# Editing a nanobody against 8-oxo-dGTP diphosphatase

Target, 8-oxo-dGTP diphosphatase from Rhodothalassium salexigens: MTARVATAIQQSLSEPDPQPVVLSLVERMAANGPQILLVQRRDRSEGLAWVFPGGKVEPGETLADASAREVREEAGVTCRPLVQIKVRTHPRTGRRVTYWRCDWQTGDPHPAEPDKMTAARWMTPDEALDCLGPDVDPDVRRHLERLGTAG

Starting nanobody (numbered sequentially along the chain): QVQLVETGGGLVQAGGSLRLSCVASGGTLSDYVMGWFRQAPGKERDFVAGIDWDDGYTYYQDSVKGRFTISRDNAKNTVYLQMNSLKPEDTAVYYCKAEDLRSVSPTGSSSVWGRGTLVTVSS

Folding the sequences together gives this model.
């Protein structure tokens, strides 16, 4: 084994991949149409505070389980994970970022981690797009737009 | 609301070193990826290095690997960029950025930026 090959193997073994991230698109049908859950982060810029529930996937945890866990932890809501909408690799961190569609089951949204969140709210798809900002992932934007026109 | 202030820029000869600092105030850096970006005159702002505040995982642009080191001091709410073996092409305004780990978009618009610090590397 040449020194160059041995160095490459060493680097691969000593640099674990960063933990994947899941973001949960929790949806429900309300009397006024479809809604999606967003949470408001504490200590963020005004207008940039609203995000999907989510976080790092724990060791041994599936993406579906992580998506439901993060929703419960951050918003106090139980949901059923259904299907992956999008996977992308973060261009700077290299983390796998997966957007997971979930159906609401029970619970009223609230900031269940009050150290980190100031609010959790159901929003129409248009309200959610406004809160997420102009640079939301194009596939996620298309998903929310289709959701908003279905009603 | 988090605010970022960069220091440590200046004039240095090629082959020299500088250490940049970015001090955060007005909030916690939990769940942020902290980063350094740079912008040379007439060019787009480019990624240089980043560090996940919570777990310390680091990321580097290929052109700076082995020359630049990003680090953090959690107690001081500070991110550092140690720049060694500087080249004239490293000349730029260097910006500190705080980016929510899970609100990242292709353009990075949901971020907090510092005002920048000028680094000039003379030949």

All structures and binding effects here were computed and would need experiments to confirm them.

## 1. Asp52Trp/Ser110Gln

Asp52Trp/Ser110Gln seemed to hurt predicted binding badly. Asp52 in CDR2 had formed salt bridges with the target's Lys56 and Arg95, whereas Ser110 in CDR3 only grazed the target's Leu48. The variant had no reliable pose. Trading a well-paired charge for a bulky ring was the likelier cause, though neither edit was tested alone.

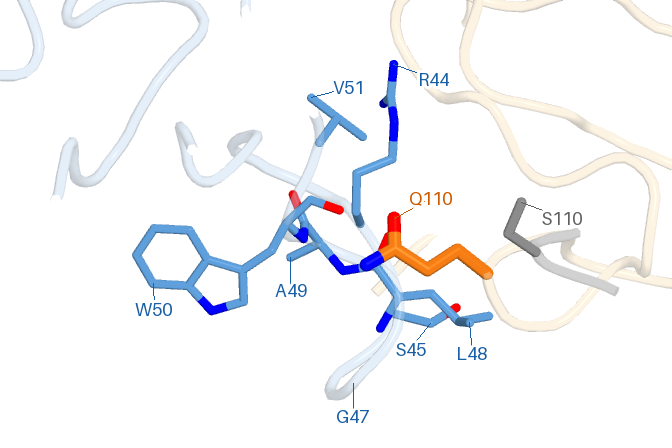
Ser110Gln laid onto the parent's pose near the target's Arg44, Ser45 and Leu48, with the old side chain gray, the new one orange and target residues blue. Here and below, any dashes link polar atoms that lie close in one sampled model; the text counts only contacts that most of the models share.

## 2. Leu101Trp/Arg102Tyr

Relative to the parent sequence, Leu101Trp/Arg102Tyr left the predicted interaction about the same. In CDR3, Trp101 kept leucine's packing on the target's Val21 but not on Lys56. Arg102 had packed on the target's Leu23, Val51 and Gly54 and paired with Glu74, at the price of sitting near the like-charged Arg41. Tyr102 kept only the Val51 contact. Relief of that repulsion, plus a new salt bridge from binder Asp54 to target Lys56, may have offset the losses. The parent stayed.

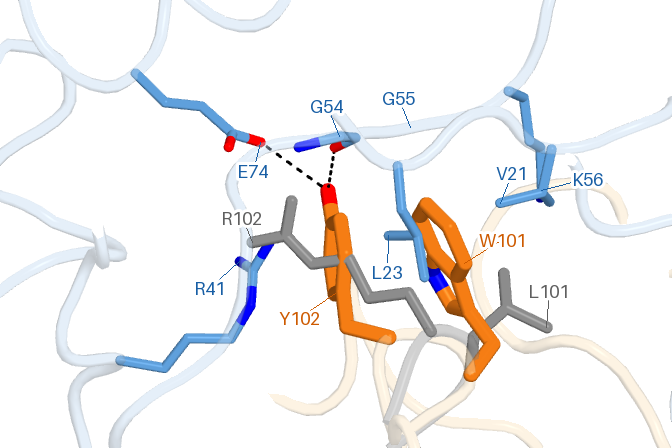
Leu101Trp/Arg102Tyr with the target's Val21, Leu23, Arg41, Lys56 and Glu74.

## 3. Tyr57Arg/Arg102Gln

For Tyr57Arg/Arg102Gln, the call was that predicted binding went up. Arg57 in CDR2 preserved tyrosine's contacts with the target's Pro18 and Pro16 backbone. Gln102 kept arginine's packing and hydrogen-bonded to the target's Arg41 and Glu74 and the backbone of Phe52 and Gly54. A neutral amide can both donate and accept hydrogen bonds, which plausibly suited a pocket holding both charges, although its share of the gain was not isolated. Binder Asp31 also gained a salt bridge to target Lys116. This variant became the parent.

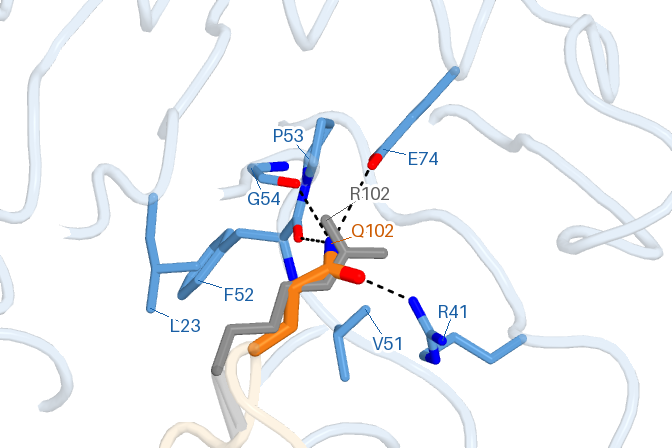
Arg102Gln among the target's Leu23, Arg41, Val51, Phe52, Gly54 and Glu74.

## 4. Asp31His/Asp100Leu

The Asp31His/Asp100Leu variant was predicted to fall far short of the parent sequence. Asp31 in CDR1 had formed salt bridges with the target's Arg41 and Lys116, and Asp100 in CDR3 with Arg41 and Arg44. No dependable pose emerged, probably because stripping both acids left this basic patch without partners.

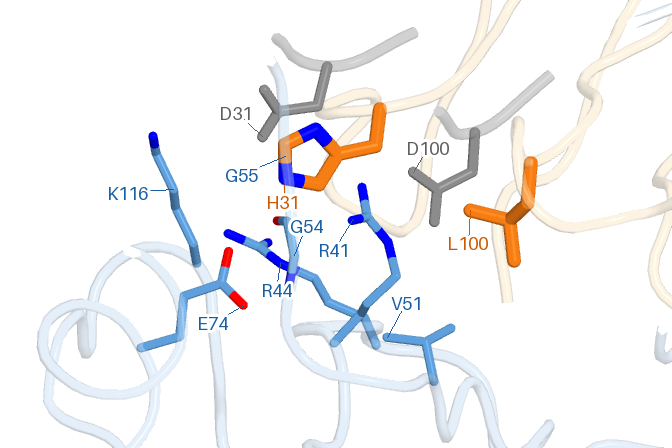
Asp31His/Asp100Leu near the target's Arg41, Arg44 and Lys116.

## 5. Tyr59Met

Tyr59Met appeared to damage modelled binding severely. Tyr59 in CDR2 had packed on the target's Thr93 and hydrogen-bonded to Arg95. Methionine still reached Thr93 and added Arg92, but lost the hydrogen bond. Flexible packing was apparently a poor substitute for a rigid ring with a polar tip.

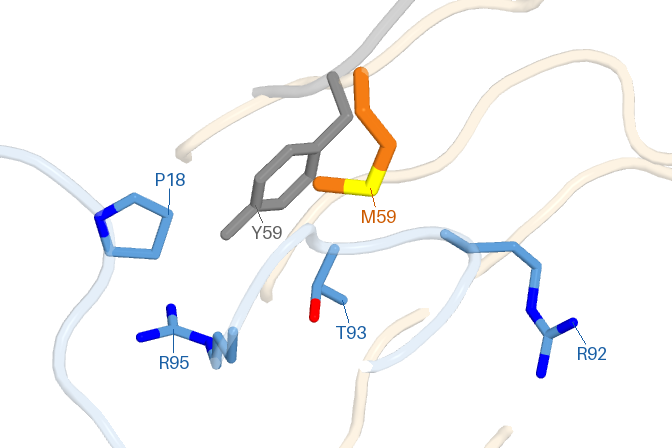
Tyr59Met beside the target's Arg92, Thr93 and Arg95.

## 6. Leu101Asp/Pro106Arg

Compared with the parent sequence, Leu101Asp/Pro106Arg made the predicted interaction much weaker. In CDR3, Leu101 had rested against the target's Lys56 and Arg95, and Pro106 against Arg88 and Asp137. The variant could not be placed with confidence. Aspartate may have sacrificed packing on the greasy stems of those basic side chains, or arginine may have loosened the loop and repelled Arg88.

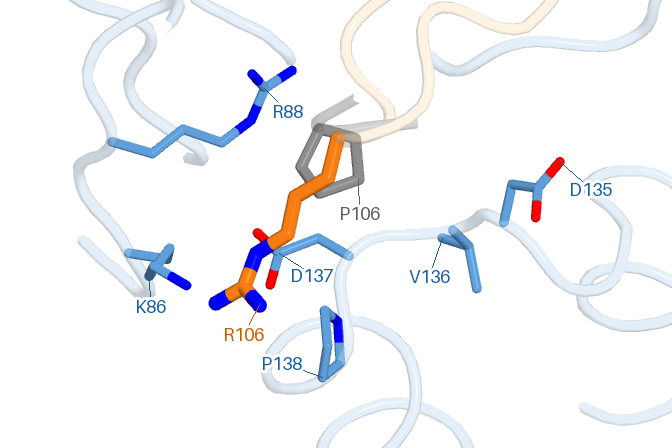
Pro106Arg near the target's Arg88, Asp135 and Asp137.

## 7. Val33Ile/Val104Thr

Computed binding rose with Val33Ile/Val104Thr. Position 33 in CDR1 made only glancing contact before and after. In CDR3, Thr104 kept valine's packing on the target's Phe52 and its backbone hydrogen bond with Asp137, but let go of Leu132 and Val136. These contacts did not explain the gain. Both edits were carried forward.

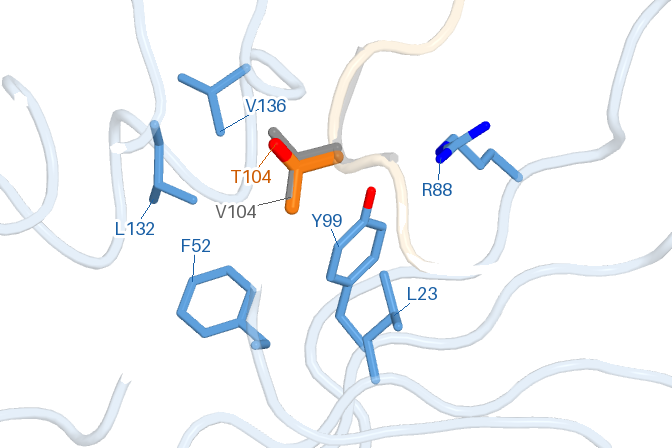
Val104Thr with the target's Phe52, Leu132 and Val136.

## 8. Asp54Tyr

The Asp54Tyr variant underperformed the parent sequence by a wide margin in predicted binding. Asp54 in CDR2 had formed a salt bridge with the target's Lys56, which tyrosine hardly reached. Since this edit came alone, it suggested that an acid suited the spot far better than a large neutral ring.

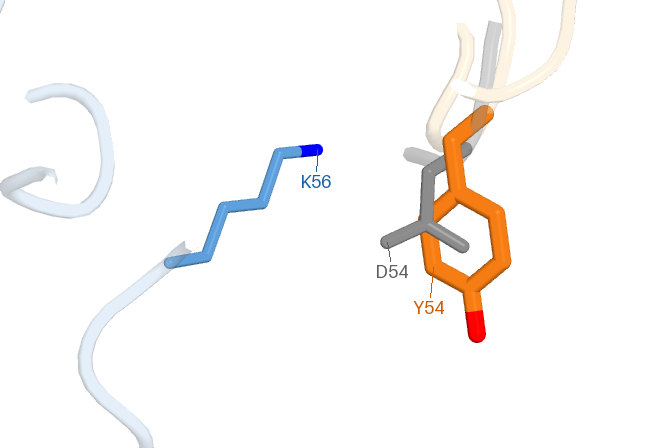
Asp54Tyr next to the target's Lys56.

## 9. Asp54Gln/Ser109Arg

Asp54Gln/Ser109Arg looked harmful to predicted binding. Gln54 replaced the salt bridge to the target's Lys56 with a hydrogen bond. In CDR3, Arg109 packed on the target's Asp135, which serine had only brushed, but formed no salt bridge. Binder Gln102 also lost its bond to the target's Phe52 backbone. The smaller drop than with Tyr54 would fit glutamine partly standing in for the acid, though the second edit clouded the comparison.

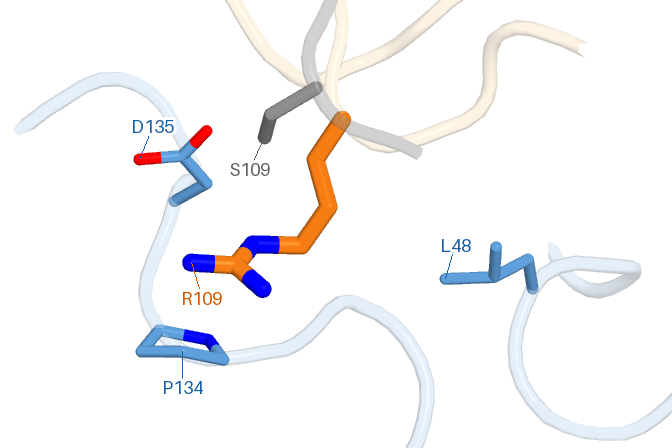
Ser109Arg near the target's Leu48, Pro134 and Asp135.

## 10. Gln102Leu

Against the parent sequence, Gln102Leu weakened the modelled interaction. Leucine packed on the target's Val21, Leu23, Gly54 and Gly55, but could not replace glutamine's hydrogen bonds to Arg41, Glu74 and the backbone. Binder Asp31 also lost its salt bridge to target Lys116. Despite its hydrophobic walls, the pocket seemed to reward glutamine's polar tip.

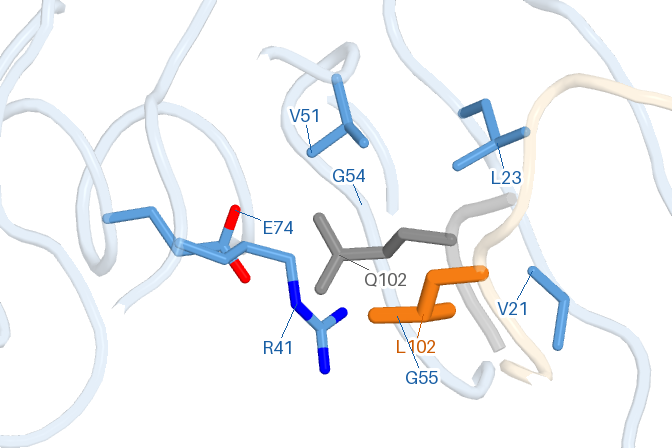
Gln102Leu among the target's Val21, Leu23, Arg41, Gly54 and Glu74.

## 11. Tyr59Leu/Ser110Lys

The prediction for Tyr59Leu/Ser110Lys was that binding dropped sharply. In the parent, Tyr59 packed on the target's Thr93, and the Ser110 backbone hydrogen-bonded to the target's Arg44. The variant gave no trustworthy pose. Given the methionine result, losing the tyrosine ring could have been enough, although a lysine near Arg44 may have contributed.

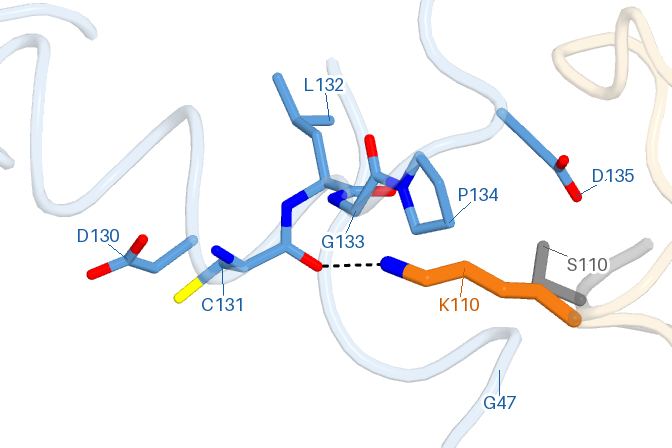
Ser110Lys with the target's Gly47 and the stretch from Asp130 to Asp135.

## 12. Asp54Glu/Pro106Ile

The Asp54Glu/Pro106Ile variant roughly matched the parent sequence in predicted binding. Glu54 preserved the salt bridge to the target's Lys56, consistent with charge mattering more than length there. Ile106 still packed on the target's Asp137 and added a backbone hydrogen bond to Asp135, which binder Ser105 and Thr107 now bonded to as well. The extra bonds brought no net benefit, perhaps because proline's rigidity was lost. Neither edit was kept.

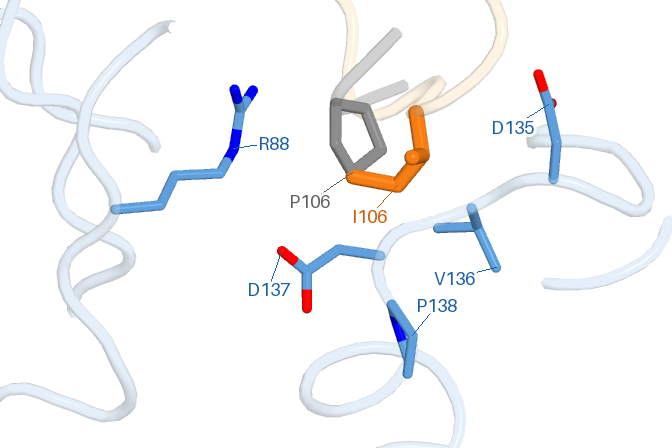
Pro106Ile near the target's Arg88, Asp135 and Asp137.

## 13. Asp100Tyr/Ser109Glu

Asp100Tyr/Ser109Glu seemed to hurt computed binding. Tyr100 packed on the target's Arg41 and Val51 but gave up the salt bridge to Arg41, while Glu109 put a negative charge near the target's Asp135. Binder Gln102 also lost its hydrogen bonds to target Arg41 and Glu74, so the ring may have disturbed the neighboring pocket. Either edit could have caused the decline.

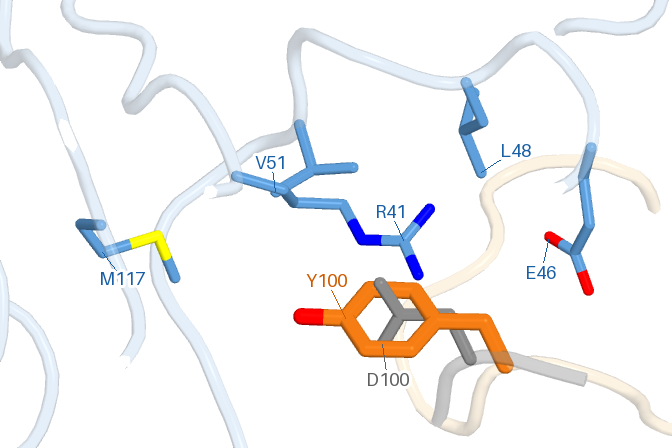
Asp100Tyr beside the target's Arg41, Val51 and Met117.

## 14. Thr28Asn

Relative to the parent sequence, Thr28Asn strengthened the predicted interaction. This CDR1 position made the same backbone hydrogen bond to the target's Asp43 with either side chain, so the contacts offered no explanation. The edit was carried forward.

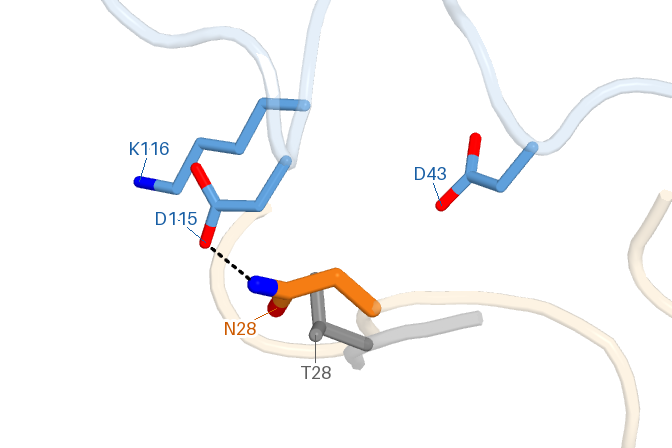
Thr28Asn near the target's Asp43, Asp115 and Lys116.

## 15. Ser109Leu/Ser111Gly

With Ser109Leu/Ser111Gly, predicted binding was up. In CDR3, Leu109 gave up serine's hydrogen bond to the target's Asp135 and lightly touched Arg92, while position 111 went from skimming the target's Arg44 to skimming Glu46. Binder Thr107 gained a backbone hydrogen bond to target Arg92, and binder Lys97 no longer sat close to that like charge. The benefit may therefore have come from the loop resettling. This variant became the parent.

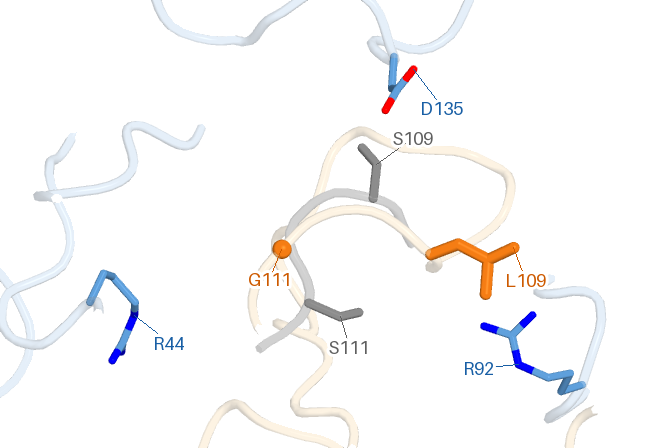
Ser109Leu/Ser111Gly with the target's Arg44, Arg92 and Asp135.

## 16. Asp31Glu/Gly111Ala

The Asp31Glu/Gly111Ala variant's modelled binding trailed the parent sequence by a long way. Glu31 kept the salt bridge to the target's Lys116 but lost Arg41, while remaining near the like-charged Glu74. Ala111 made no lasting contact. The binder's Thr107 bond to target Arg92 vanished, and the repulsion from binder Lys97 returned. The longer acid may have fitted poorly, or alanine may have undone a loop shape that glycine allowed.

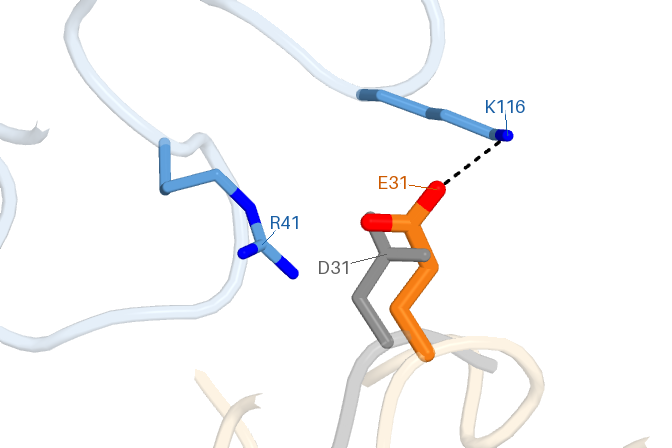
Asp31Glu with the target's Arg41 and Lys116.

## What this target wants from a binder

The best design was Thr28Asn/Val33Ile/Tyr57Arg/Arg102Gln/Val104Thr/Ser109Leu/Ser111Gly, which had a confident pose and was predicted to bind far better than the starting nanobody.

Final sequence: QVQLVETGGGLVQAGGSLRLSCVASGGNLSDYIMGWFRQAPGKERDFVAGIDWDDGRTYYQDSVKGRFTISRDNAKNTVYLQMNSLKPEDTAVYYCKAEDLQSTSPTGLSGVWGRGTLVTVSS

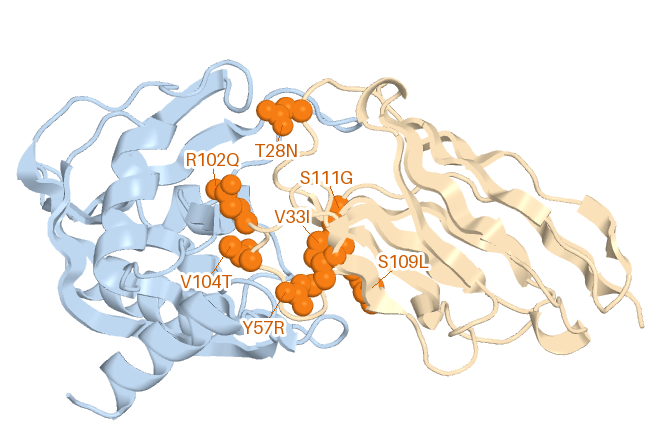
The final complex, with the target pale blue, the binder pale orange and the side chains that differ from the start as orange spheres.

The predictions favored acids facing the target's basic patches. Binder Asp31 and Asp100 paired with target Arg41, with Asp31 also reaching Lys116. Binder Asp52, Asp54 and Asp55 gathered around target Lys56, with Asp52 also reaching Arg95. Glutamate appeared acceptable at position 54 but doubtful at 31. Binder Glu99, never edited, held the target's His90 and Arg92.

Between those patches, the models favored a neutral amide at binder position 102 to bridge target Arg41 and Glu74, hydrophobic packing at 101, and tyrosine at 59 against target Thr93. They also preferred Asn28, which hydrogen-bonded to target Asp115 in the final model, and Leu109 with Gly111, which accompanied CDR3 backbone bonds to target Arg92.

The predictions argued against replacing the interface acids with neutral or bulky residues, swapping Tyr59 for an aliphatic side chain, or making position 102 purely hydrophobic. Variants adding charge at 101, 106, 109 or 110 also fared worse, but each carried two edits, so those warnings were less certain.